A phenylalanine on a strand of long-chain-fatty-acid–CoA ligase is the landmark of the surface explored here. This enzyme is our target, and a 68-residue minibinder with two helices is our starting point. Every structure and every effect on binding described below is a computed prediction, not a measurement.

Target sequence: MIGADGFVSIVDRKKDLIIVSGFNVYPNEIEDVVMAHPKVANCACIGVPDERSGEAVKLFVVAREPGLSVEELKAFCKENFTAYKVPRHIVLRESLPMTPVGKILRRELRDIA

Starting binder: NRIRRRIERALYIYDYYRLRRRAVRRRRQQGQQGQQGQQLLEEEERLARRQDAMDRLTMELFYLLNNQ

Modelled complex:
Amino acid sequence: MIGADGFVSIVDRKKDLIIVSGFNVYPNEIEDVVMAHPKVANCACIGVPDERSGEAVKLFVVAREPGLSVEELKAFCKENFTAYKVPRHIVLRESLPMTPVGKILRRELRDIA
Amino acid sequence: NRIRRRIERALYIYDYYRLRRRAVRRRRQQGQQGQQGQQLLEEEERLARRQDAMDRLTMELFYLLNNQ
Repeated sequence: MIGADGFVSIVDRKKDLIIVSGFNVYPNEIEDVVMAHPKVANCACIGVPDERSGEAVKLFVVAREPGLSVEELKAFCKENFTAYKVPRHIVLRESLPMTPVGKILRRELRDIA
Repeated sequence: NRIRRRIERALYIYDYYRLRRRAVRRRRQQGQQGQQGQQLLEEEERLARRQDAMDRLTMELFYLLNNQ
């Protein structure tokens, strides 16, 4: 995956790929952009079943400070992504499941979704 | 697939409004004031509503594609 500015992002694993009505959504792309928000401490996204699109993006966010809202995050995403990449579900959490070295355990996110 | 092509067209129009809205916001942040500043704010809001309308259309087309 190569962006317009020539960056080569870390390639997501096949099993983490989200397919929204046949369009590929790569979790790292979403997460990298969302991490740029000044009030976001951490985030991770997964695909969840959806009647309209087969799968939809669900984004879990840990706030750096109080006052971050789902609406604010949604607006941020709408400015930065085309429609099918904007998370349909955004959930604020106190923490995310991680390995001791700080890798997100996406499998555990699917269990709570 | 005709529905998929409609989705692709809708996404193109959605992105047109998204990028126009960003451009108007940048002009507003460059210090336009008075009648010009108010006109730019109203234009940004109009473009946001059009972007939202295209989002709703895309979601309906997704539903049709996934349930054909």

What happens with D to T at position 15, in the binder's first helix? The starting design cannot be placed reliably on the target, so none of its residues, D15 included, has contacts we can trust. Predicted affinity falls. Trading the negative charge for a small hydroxyl side chain leaves the placement uncertain, and the swap is dropped.

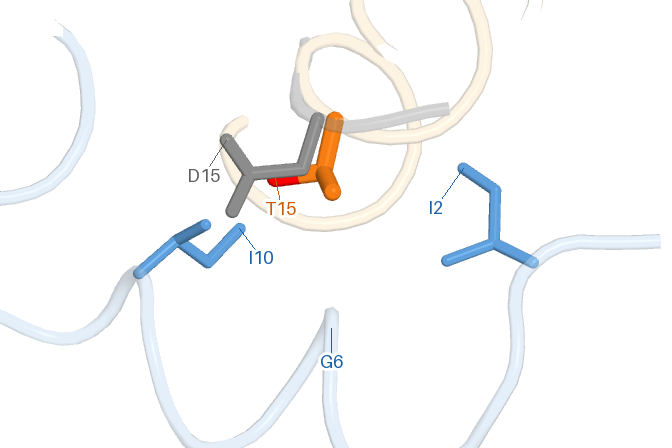
D to T at position 15, with the old binder overlaid on the new pose, the old side chain gray, the new one orange, and target I2, G6 and I10 blue. Here and below, any dashes link polar atoms that lie close in one sampled model; the text follows the consensus of the predictions, so the two can differ.

How about reversing a charge on that helix, with R to E at position 18? The swap is expected to hurt. The mutant has no dependable pose either, so we cannot blame any particular repulsion.

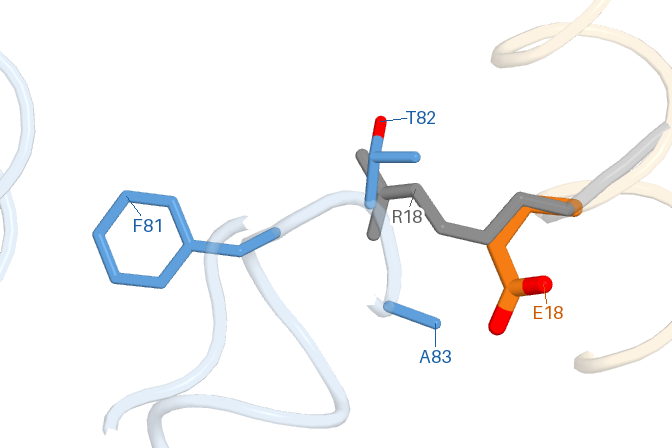
R to E at position 18, with target F81, T82 and A83 and the old binder overlaid on the new pose.

What if an aromatic ring gives way to an acid, with Y to E at position 14? This mutant is a poorer predicted binder than the start. Its position on the target stays unresolved, leaving the reason open.

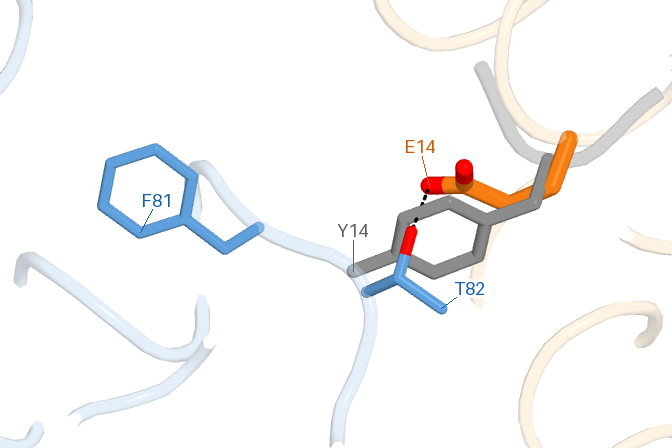
Y to E at position 14, with target F81 and T82 and the old binder overlaid on the new pose.

On the second helix, how does Q to I at position 51 fare? The calculation disfavors it. Replacing a polar amide with a branched hydrocarbon produces no clear interface to interpret.

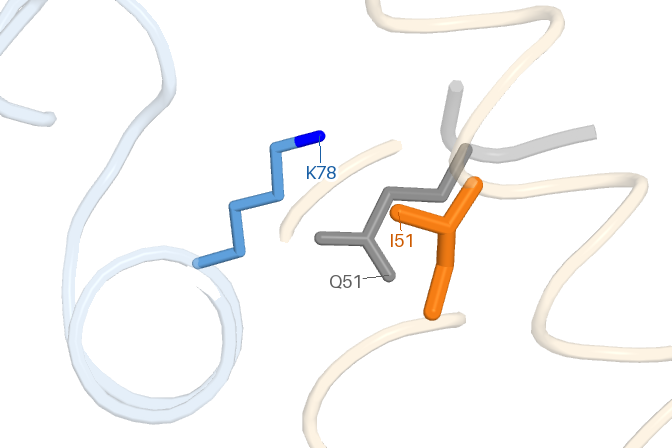
Q to I at position 51, with target K78.

Does Y to I at position 63, farther along that helix, help or hurt? It is expected to hurt. The ring and its hydroxyl are gone, but without a settled pose we cannot tell whether either mattered.

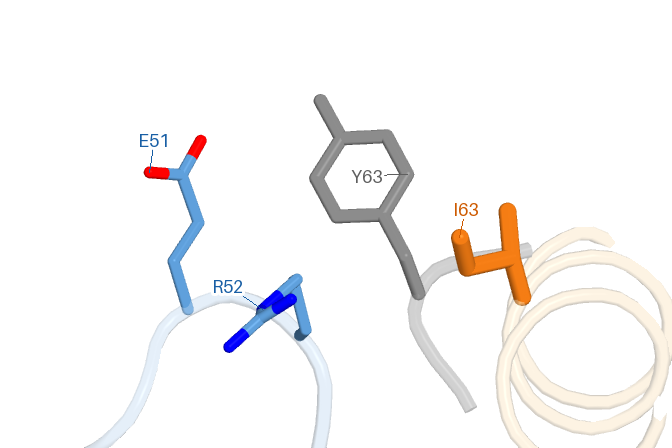
Y to I at position 63, with target E51 and R52.

What follows from making the first helix more polar, with L to N at position 11? Predicted affinity falls, and the binder still has no definite seat. Asparagine is near leucine in size, so lost hydrophobicity is a possible cause.

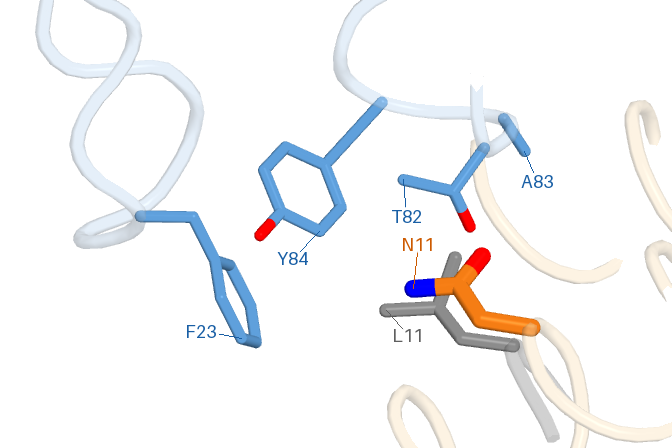
L to N at position 11, with target F23, T82, A83 and Y84.

And F to I at position 62, which exchanges one hydrophobic shape for another in the second helix? The swap is predicted to be damaging. Again there are no trustworthy contacts to explain why.

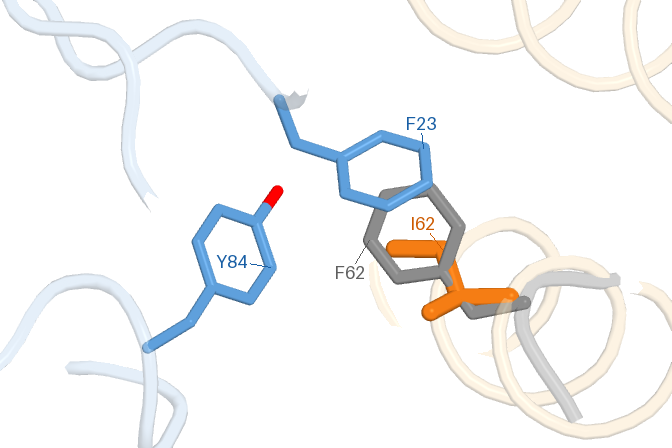
F to I at position 62, with target F23 and Y84 and the old binder overlaid on the new pose.

What does trimming a long, charged side chain early in the first helix do, with R to A at position 4? Predicted affinity is about unchanged, and the placement remains doubtful. The starting sequence is still the best design so far.

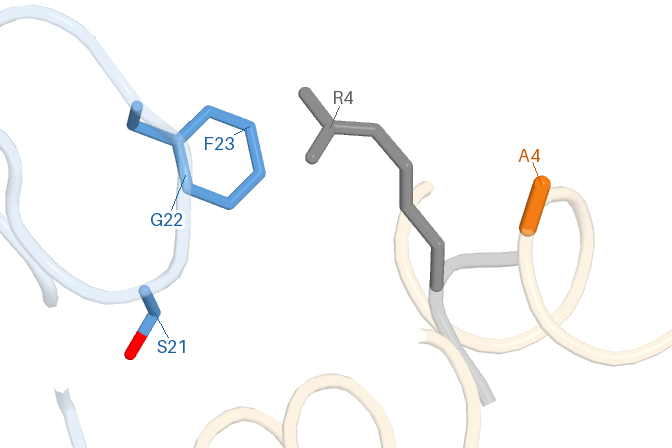
R to A at position 4, with target S21, G22 and F23.

What about L to Y at position 65, near the end of the second helix, where the leucine has no assignable partner? Predicted affinity rises sharply. The binder now takes a credible pose, with its Y65 resting against target S21. The broad ring may offer that small loop residue a better surface than leucine does, helping the whole binder settle. This mutant becomes the best design so far.

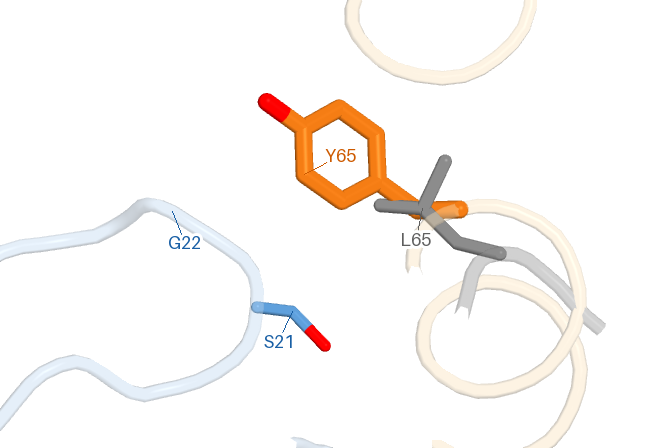
L to Y at position 65, with target S21 and G22.

With Y65 in place, how does L to W at position 11 turn out? Binder L11 nestles among target F23, A83 and Y84. The mutant is a far poorer predicted binder and is set aside. It loses the defined pose, plausibly because tryptophan's double ring is too bulky for this hydrophobic patch.

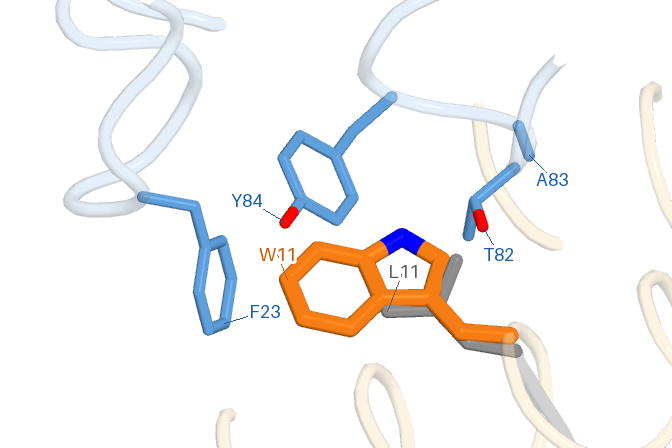
L to W at position 11, with target F23, T82, A83 and Y84.

What comes of T to I at position 58, where the second helix's threonine only grazes target A83? The calculation favors the swap. Binder I58 now lies snugly against A83, whose methyl group probably suits a hydrocarbon neighbor better than a hydroxyl. Elsewhere, binder F62 loses a backbone hydrogen bond to target S21 and its contact with F23, while binder N66 stops packing against S21. Despite those losses, the mutant carrying I58 and Y65 becomes the best design so far.

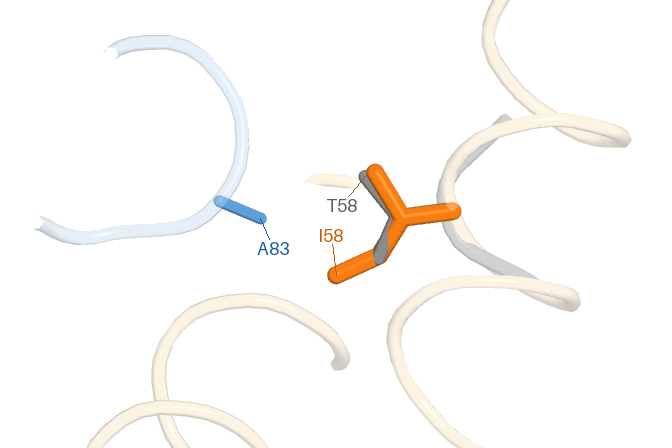
T to I at position 58, with target A83.

What is the effect of R to N at position 25, where the first helix's arginine forms a salt bridge with target E79? The swap is predicted to be tolerated, with no real gain, so R25 stays. The shorter, neutral asparagine hardly reaches E79, and binder Y63 picks up a contact with target E51. The salt bridge may be worth little, as is common for charge pairs exposed to water.

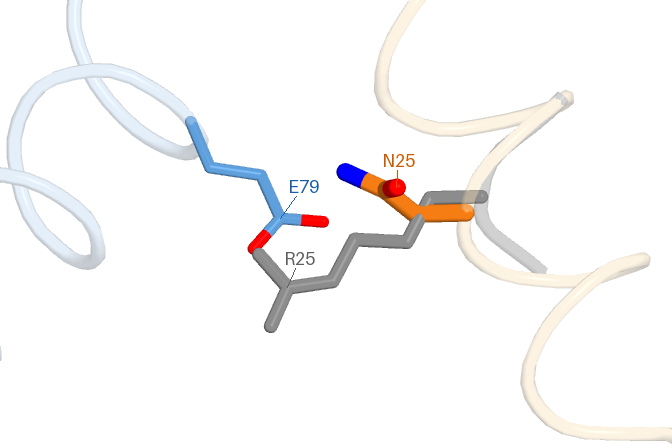
R to N at position 25, with target E79.

And if the same bridge to target E79 is altered by R to P at position 25? Predicted affinity falls steeply, and no reliable pose survives. Since asparagine also removes the charge, the likelier culprit is the backbone: proline lacks the amide hydrogen that a helix uses for hydrogen bonding and tends to kink it.

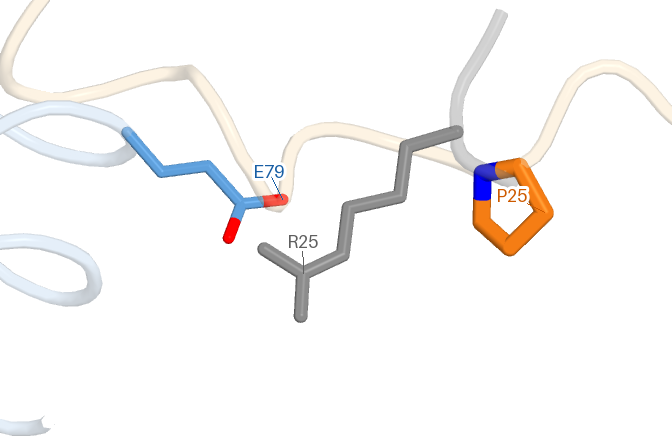
R to P at position 25, with target E79 and the mutant overlaid on the earlier pose.

How does L to W at position 11 fare now that I58 is present? The leucine still touches target F23, A83 and Y84. The swap is again expected to hurt badly, and the binder can no longer be placed with confidence. The change at position 58 apparently makes no room for so large a ring.

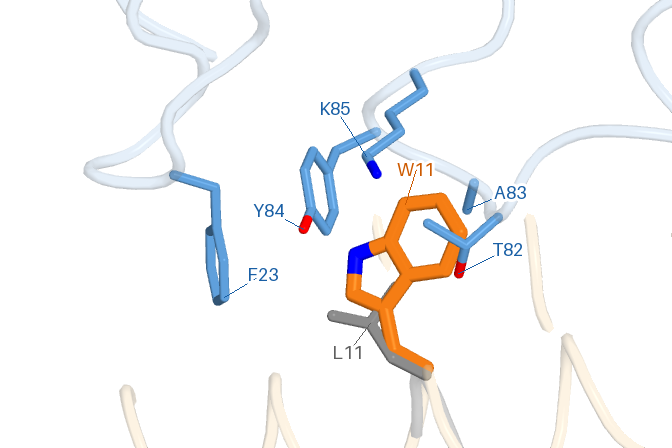
L to W at position 11, with target F23, T82, A83, Y84 and K85 and the mutant overlaid on the earlier pose.

What about R to M at position 25, giving target E79 a long, uncharged neighbor in place of its salt-bridge partner? Predicted affinity holds about level, and the arginine is retained. Methionine leans against E79 without pairing charges, which supports the inference that an intact helix matters more here than a positive charge.

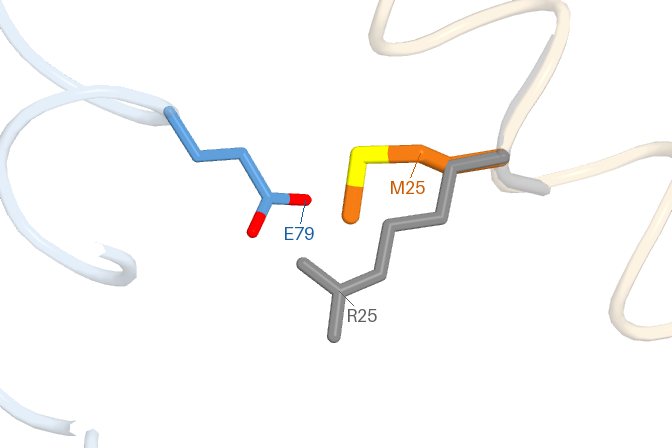
R to M at position 25, with target E79.

What happens with L to S at position 11, placing a small polar residue where leucine meets target F23, A83 and Y84? The calculation strongly disfavors it. The pose becomes uncertain, probably because serine is too short and too polar to cover two aromatic rings and a methyl group.

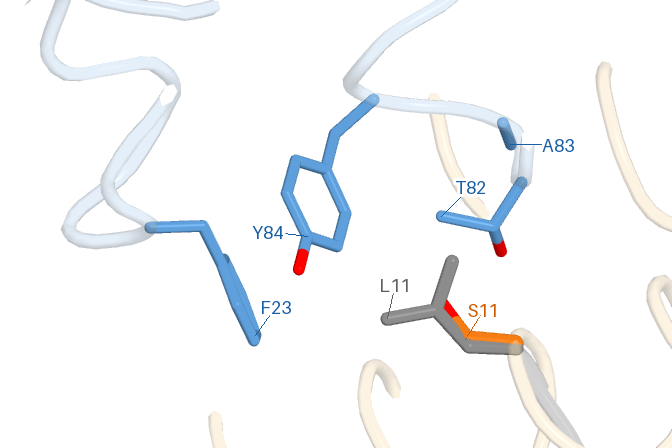
L to S at position 11, with target F23, T82, A83 and Y84 and the mutant overlaid on the earlier pose.

How does that same target patch receive L to M at position 11, a flexible hydrophobic residue of similar size? The mutant is a much poorer predicted binder. Methionine keeps the contacts with target F23 and Y84 but loses A83. Taken with asparagine, tryptophan and serine, this suggests that the patch selects for leucine's branched shape as well as its hydrophobicity.

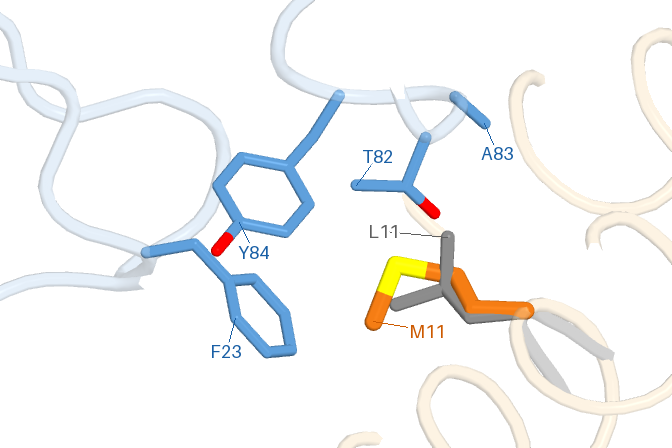
L to M at position 11, with target F23, T82, A83 and Y84.

The best design overall carries two swaps, L to Y at position 65 and T to I at position 58. It is a far better predicted binder than the start, with a confidently modelled interface.

Final binder: NRIRRRIERALYIYDYYRLRRRAVRRRRQQGQQGQQGQQLLEEEERLARRQDAMDRLIMELFYLYNNQ

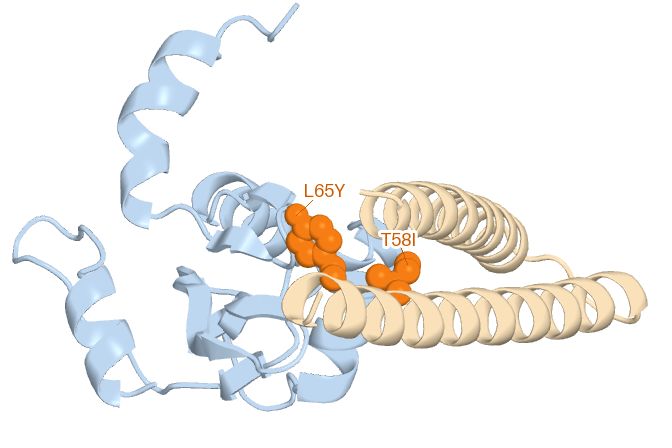
The final complex, with the target pale blue, the binder pale orange, and the changed side chains I58 and Y65 as orange spheres.

For this target, the predictions favor a closely fitted hydrophobic center. Binder position 11 does best as leucine against target F23, A83 and Y84, position 58 prefers isoleucine to threonine beside A83, and position 65 prefers tyrosine to leucine against S21 and G22. In the final model, binder I7 and E8 also cover target F23, binder Y14 lies on T82 and A83, and binder F62 meets V20, S21, S53 and Y84.

Polar contacts surround that center. Binder D15 hydrogen-bonds to target T82, binder R18 to the backbone of E79 and F81, and binder Q51 to the backbone of K78. The predictions favor keeping these three, along with the aromatic Y14 and F62, although each was swapped only once, before a reliable pose existed. Binder D52 and D55 pair with target K78 and R88, and binder N66 hydrogen-bonds to S21 and the R52 backbone, but their contributions are untested.

The charge at binder position 25 appears dispensable. What the predictions warn against most is proline at that helical position, and replacing L11 with something bulkier, more polar or even just differently shaped.